# Side-chain swaps in a nanobody against a Pseudonocardia LysM protein

The target is a LysM peptidoglycan-binding domain-containing protein from Pseudonocardia.

Target sequence: MMSAGAVVGLGSVAEAAGGATARSAVPAATAEVTVRTGDTMWDVARRSAPGVDVSAVVERIVADNGLSTVSLRPGQILRVPAG

Starting nanobody, numbered sequentially along the chain: QVQLVETGGGLVQPGGSLRLSCTASGFTISGKLMTWYRQAPGKQRELVAVILTRLGLTNYTDSVRGRFTISRDNTKNMVYLQMNSLKPEDTAVYYCNVLFSDSWGQGTQVTVSS

The predicted pose of the binder on its target:
Amino acid sequence: MMSAGAVVGLGSVAEAAGGATARSAVPAATAEVTVRTGDTMWDVARRSAPGVDVSAVVERIVADNGLSTVSLRPGQILRVPAG
Amino acid sequence: QVQLVETGGGLVQPGGSLRLSCTASGFTISGKLMTWYRQAPGKQRELVAVILTRLGLTNYTDSVRGRFTISRDNTKNMVYLQMNSLKPEDTAVYYCNVLFSDSWGQGTQVTVSS
Repeated sequence: MMSAGAVVGLGSVAEAAGGATARSAVPAATAEVTVRTGDTMWDVARRSAPGVDVSAVVERIVADNGLSTVSLRPGQILRVPAG
Repeated sequence: QVQLVETGGGLVQPGGSLRLSCTASGFTISGKLMTWYRQAPGKQRELVAVILTRLGLTNYTDSVRGRFTISRDNTKNMVYLQMNSLKPEDTAVYYCNVLFSDSWGQGTQVTVSS
């Protein structure tokens, strides 16, 4: 029932996390995750390394897992960057 | 200044083909996840295709898989969308962008009508 108006305004301030900045390097450490139903590669990448350039994270996932596609299937196991 | 300019839209009959072009300036597309989105009247903008420009790896929404092909030319800083076997439900304004960017170009209108 209550609107989160101040949060909405701060949402636009949170544009510092918008994709123009690649402020953090992709973490060297990794973990294994299971792809969920409906996950895209970029969903997994954002979840595994929030605030890191999504393209860089995807390239690292592709390399670490020997992938030839960015398509994912539910249940697929991926080694992903984890900080 | 970052700009994305979409061209190549038009009116085409069902079953026809169009090739859209996206010219990027102010940044290099290489190393990015580049996308095509579309927005039909009264609907939300939806992701159509994505390409990881360095490696050429692609993905598509199910409704266009097998009919649309995203590609790029990193040296010309351009992204393309080849659209074959067009259907009336493909009618929309098509936009090129970097994945998760809020900075949209004007788009290019594609109309599929008999």

Every structure and binding effect described here is computed, and none is measured.

## L57→S

The first mutant alters CDR2, where L57 lies against the target's V62, S68, T69 and V70. Its predicted affinity is lower than that of the starting design, which remains the incumbent. No reliable pose emerges, but serine is probably too short and polar to cover this patch.

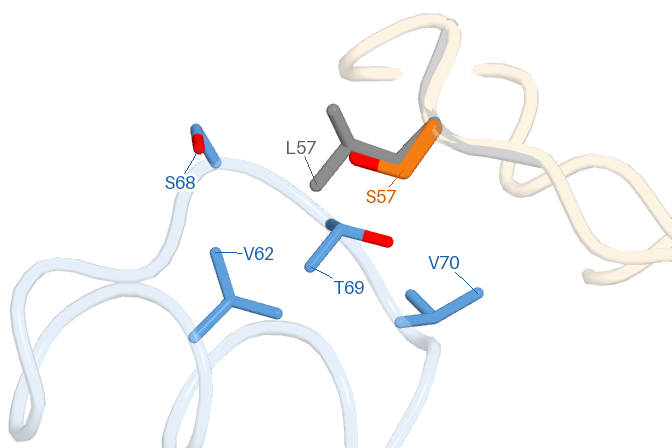
L57→S overlaid on the earlier pose near target V62, S68, T69 and V70, with the old side chain gray, the new one orange and target residues blue. The close-ups each come from a single predicted structure, whose polar contacts are dashed; the text goes by what most predictions agree on, which may be fewer bonds.

## L55→W

Also in CDR2, L55 rests on the target's V62. With tryptophan here, the modelled interaction loses strength against the incumbent, and the swap is dropped. The mutant cannot be placed with confidence, so there are no contacts to explain the loss.

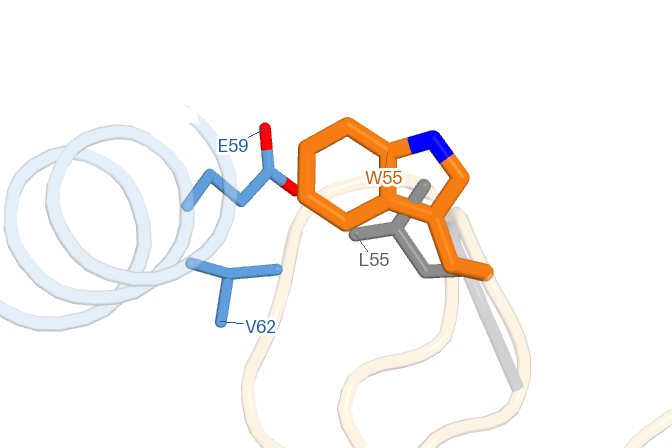
L55→W overlaid on the earlier pose, beside target E59 and V62.

## R54→Y

The binder's R54, in CDR2, lies against the target's E59 and forms a salt bridge with it. Following R54→Y, the complex shows impaired predicted binding, so arginine stays. The pose is uncertain, though losing the positive charge opposite a carboxylate is a plausible cause.

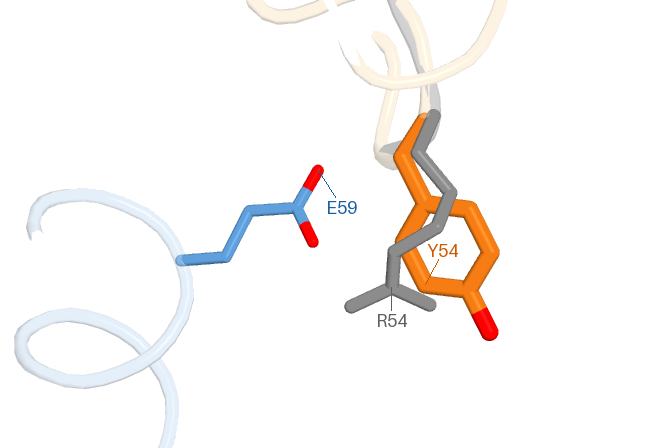
R54→Y overlaid on the earlier pose, beside target E59.

## K32→Q/N59→F/L99→F

In CDR1, K32 only grazes the target's S55. N59 in CDR2 touches and hydrogen-bonds to the target's S71, while L99 in CDR3 sits on the target's W42. The prediction is a worse binder, and all three swaps are discarded. No dependable pose results. Phenylalanine cannot make the asparagine's side-chain hydrogen bond, but the loss cannot be assigned to any one swap.

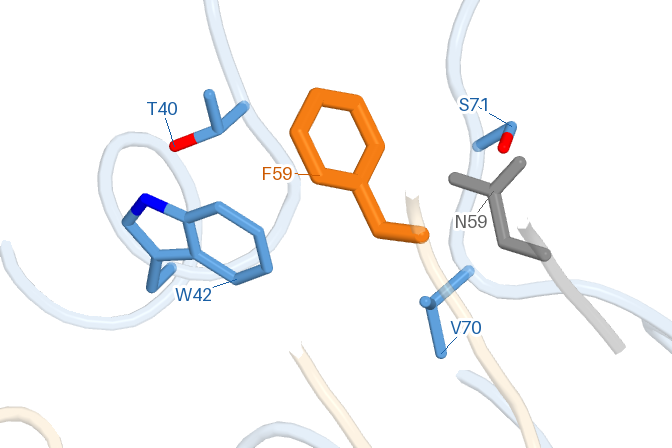
N59→F with target T40, W42, V70 and S71.

## G31→R

G31, in CDR1, hardly reaches the target's S55 and E59. Relative to the incumbent, G31→R makes the predicted interaction stronger, and this mutant takes over. R31 forms a salt bridge with target E59 and gains a backbone hydrogen bond to target S55, while the binder's L33 loses its own. The gain likely comes from bringing another positive charge to the glutamate, from a position that had no side chain.

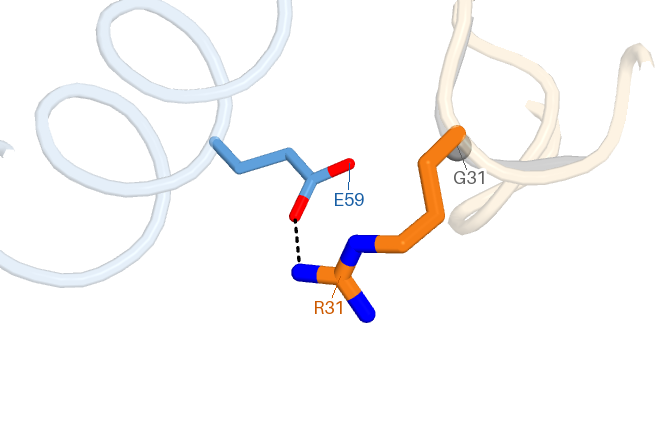
G31→R with target E59.

## L55→F

Here the binder's L55, which contacts target V62, becomes phenylalanine. The swap is worth a look because it improves computed binding, giving a new incumbent. F55 covers target E59 as well as V62. The binder's R31 now settles against E59 too, its L52 reaches target V70, and the backbone hydrogen bond to target S55 passes from R31 back to L33. A broad, flat ring seems to cover this helical surface better than leucine does.

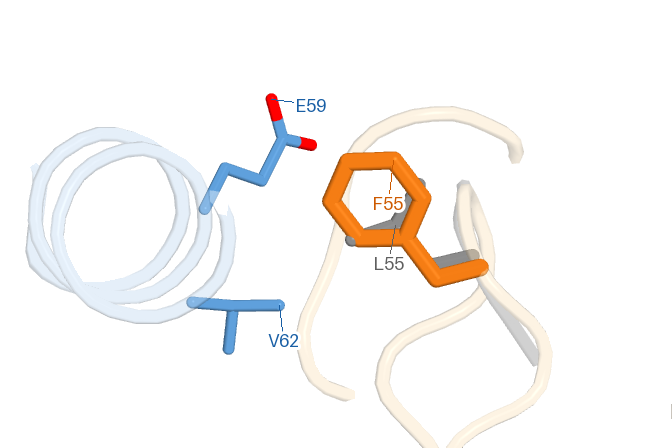
L55→F with target E59 and V62.

## R31→K

The binder's R31 both leans on target E59 and pairs with its charge. The lysine mutant's predicted affinity is far lower than the incumbent's, so R31 is kept. No convincing pose is found. Since lysine is also positive, charge alone is apparently insufficient: arginine's longer reach and flat guanidinium group, which can engage both carboxylate oxygens, may be what matters.

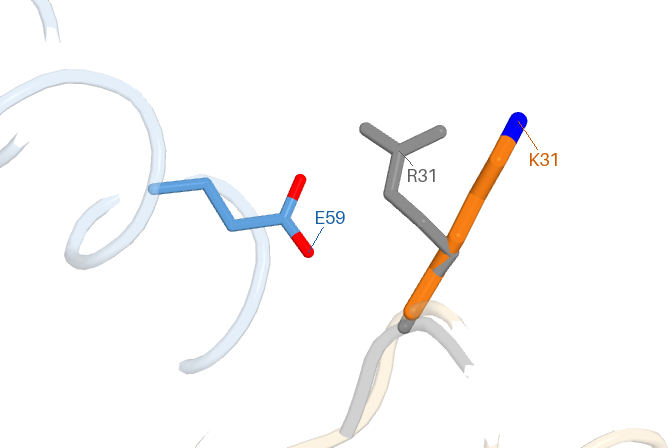
R31→K with target E59.

## L57→M/N59→D/F100→Y

The binder's L57 covers target V62, S68, T69 and V70, and its N59 hydrogen-bonds to target S71. F100, in CDR3, lies against target W42, R46 and V54. The modelled interaction gains strength over the incumbent, and all three swaps are carried forward.

Each new residue keeps its predecessor's partners, so the contacts do not explain the gain. Methionine is a more flexible hydrophobe, aspartate is a good acceptor for a serine hydroxyl, and tyrosine adds a polar tip to the ring. Any of these could help, but none is tested alone.

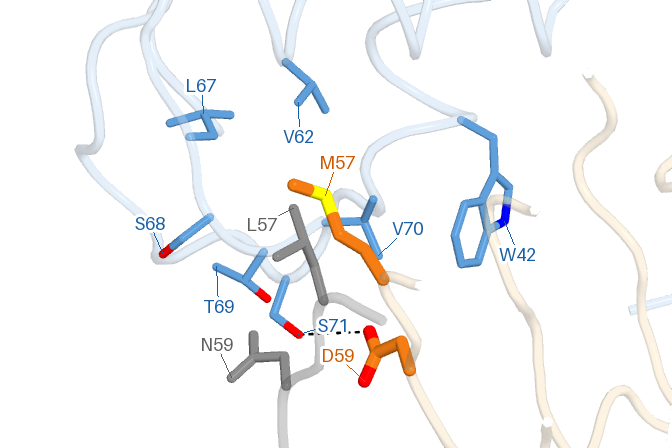
L57→M and N59→D with target W42, V62, L67, S68, T69, V70 and S71.

## L52→F

In the incumbent, CDR2's L52 nestles among the target's V58, E59 and V70. Following L52→F, predicted binding is severely impaired, and the leucine stays. F52 still touches V58 and E59 but loses V70. Elsewhere, the binder's R31 no longer rests on target E59, and its D59 loses the hydrogen bond to target S71. The ring is probably too bulky for this central site and disturbs the contacts on either side.

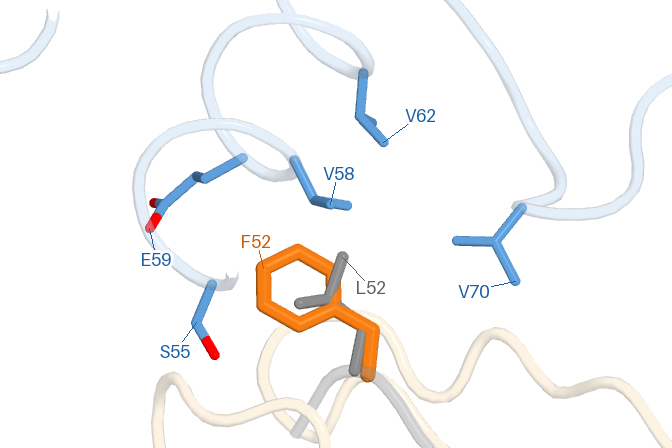
L52→F with target S55, V58, E59, V62 and V70.

## Y100→H

The binder's Y100 spans target W42, R46 and V54. Histidine here gives a worse binder in the prediction, leaving the incumbent in place. H100 holds on to W42 and R46 but no longer reaches V54. Its smaller, more polar ring likely fills this site less well than tyrosine's.

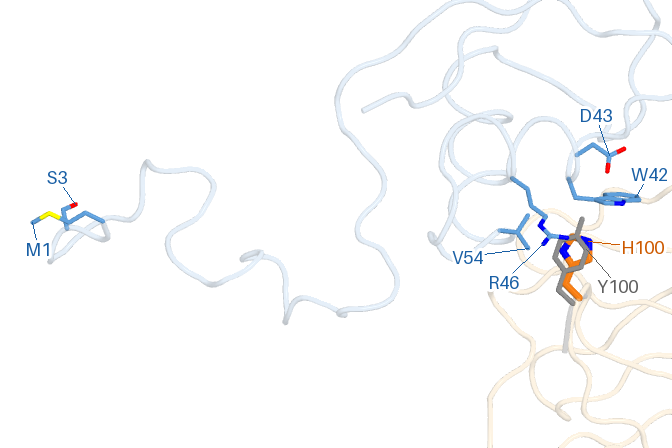
Y100→H with target M1, S3, W42, D43, R46 and V54.

## F55→W

The binder's F55 lies across target E59 and V62. Relative to the incumbent, F55→W makes the computed interaction stronger, and the mutant replaces it. W55 has the same partners, and the larger indole may simply cover them more fully.

Tryptophan at this position lowered predicted binding in the starting design. The binder has since acquired R31, M57, D59 and Y100, so the value of this side chain appears to depend on its surroundings, though which of those changes matters is unresolved.

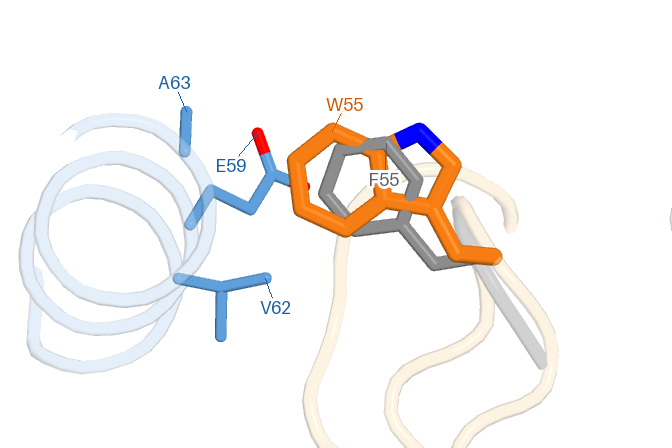
F55→W with target E59, V62 and A63.

## L33→Y

In CDR1, L33 sits against the target's V54, S55 and V58, and makes a backbone hydrogen bond to S55. The tyrosine swap is instructive because it sharply impairs predicted binding, and it is not kept. The mutant has no trustworthy pose. A long, rigid ring may not fit where leucine lies close against the helix.

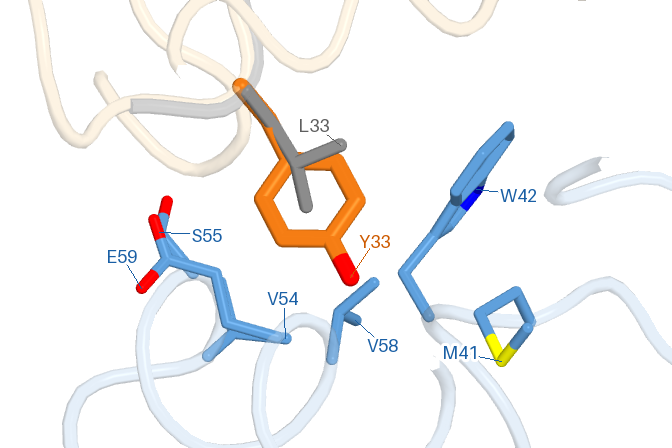
L33→Y overlaid on the earlier pose, with target M41, W42, V54, S55, V58 and E59.

## L33→Q

Glutamine, similar in size but polar, now replaces the same leucine on target V54, S55 and V58. The mutant's predicted affinity is far below the incumbent's, so L33 remains.

The pose shifts. Q33 hydrogen-bonds to target W42, S55 and E59, including the S55 backbone, and touches S55 and V58 but not V54. The binder's L52 picks up target W42, and its D59 picks up target V70. However, its R31 loses both the salt bridge and the packing with target E59, and its framework L47 comes off W42. The new hydrogen bonds apparently cannot repay the lost hydrophobic fit and charge pairing.

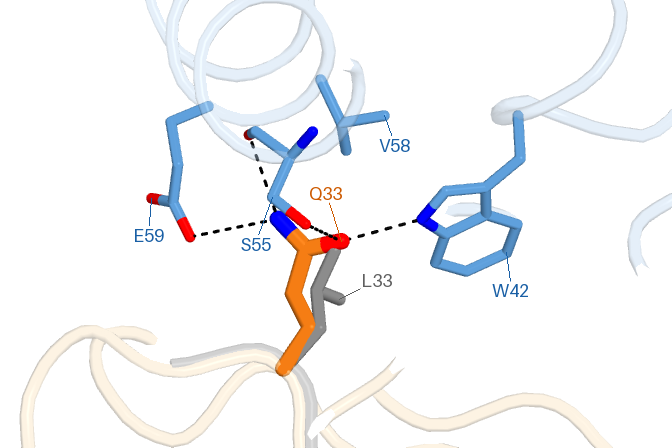
L33→Q with target W42, S55, V58 and E59, the old binder overlaid on the new pose.

## L33→S

This mutant puts a small hydroxyl side chain in place of L33, again opposite target V54, S55 and V58. The modelled interaction loses a great deal of strength, and the incumbent stands. The pose is unreliable, but serine presumably leaves the valines uncovered. Taken with tyrosine and glutamine, this suggests the site needs both leucine's size and its nonpolar character.

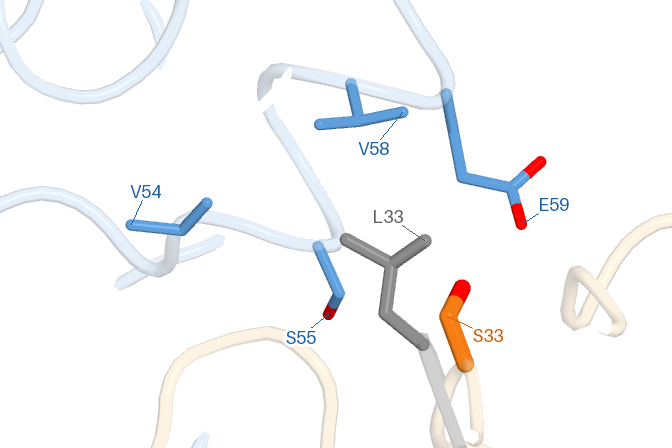
L33→S with target V54, S55, V58 and E59.

## R54→P

The binder's R54 still lies along target E59 and forms a salt bridge with it. Following R54→P, the complex shows greatly impaired predicted binding, and the swap is dropped. Proline only brushes E59, and the binder's R31 also stops resting against that glutamate. Besides removing the charge, proline restricts the backbone and may strain CDR2.

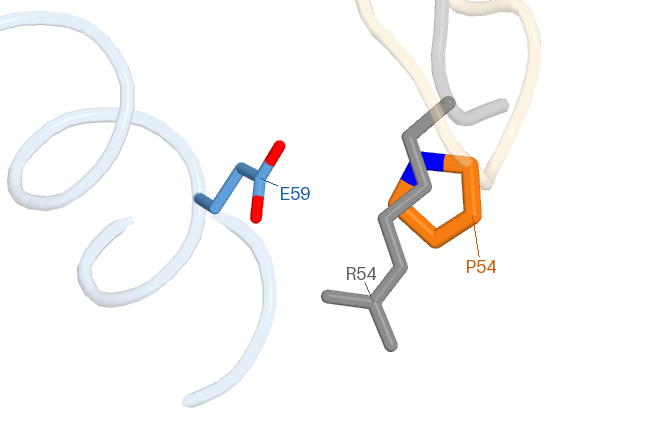
R54→P with target E59.

## R54→S

Serine now replaces the binder's R54, the arginine paired with target E59. The prediction is a worse binder, so the incumbent is unchanged. S54 hydrogen-bonds to E59, but the pose moves and the binder's L52 loses target V58. A short, neutral donor seems a poor substitute for the salt bridge, in keeping with the losses for tyrosine and proline.

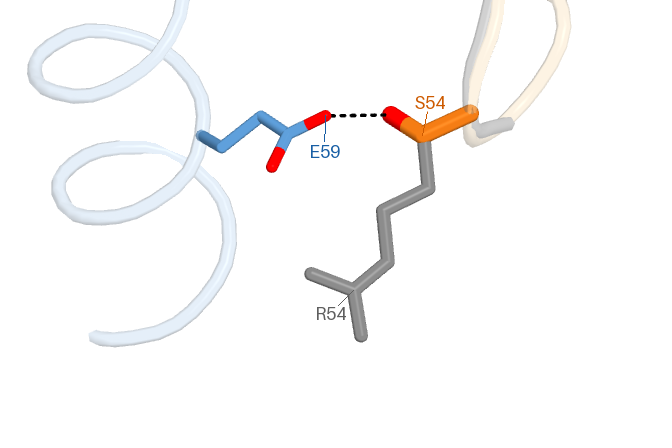
R54→S with target E59, the old binder overlaid on the new pose.

## What the target wants from a binder

The best design carries G31→R/L55→W/L57→M/N59→D/F100→Y. It is predicted to bind far better than the starting nanobody, and its interface is modelled with confidence.

Final sequence: QVQLVETGGGLVQPGGSLRLSCTASGFTISRKLMTWYRQAPGKQRELVAVILTRWGMTDYTDSVRGRFTISRDNTKNMVYLQMNSLKPEDTAVYYCNVLYSDSWGQGTQVTVSS

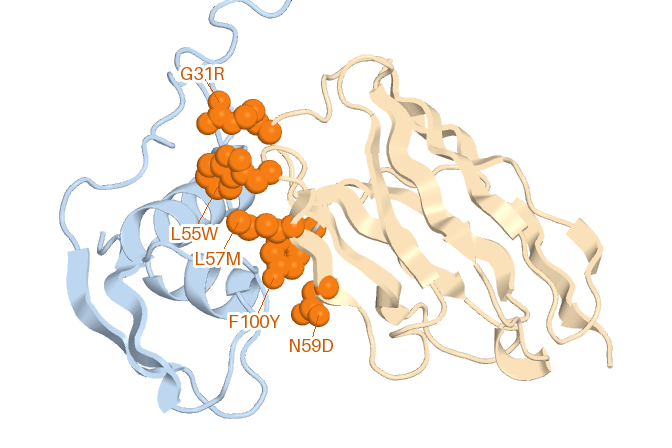
The whole final complex, with the target pale blue, the binder pale orange and the side chains that differ from the start as orange spheres.

The predictions favor arginines at binder positions 31 and 54, both paired with target E59. Beside them, they favor leucine at binder position 33, against target V54, S55 and V58, and at position 52, against target V58, E59 and V70. Binder position 55 has room for a large aromatic over target E59 and V62, with tryptophan preferred once the other swaps are present.

Toward the target's S68 to S71 loop, the favored design has a sizeable hydrophobe at binder position 57 and a hydrogen-bond acceptor for S71 at position 59. The methionine and aspartate there are supported only as a set with Y100. Target W42 is covered by the binder's L47, V50, L99 and Y100, with that tyrosine also reaching target R46 and V54.

On the binder, the predictions argue against lysine at 31, neutral residues at 54, polar or bulky ones at 33, phenylalanine at 52, serine at 57 and histidine at 100. They favor keeping the snug hydrophobic fit and the salt bridges over trading them for extra hydrogen bonds.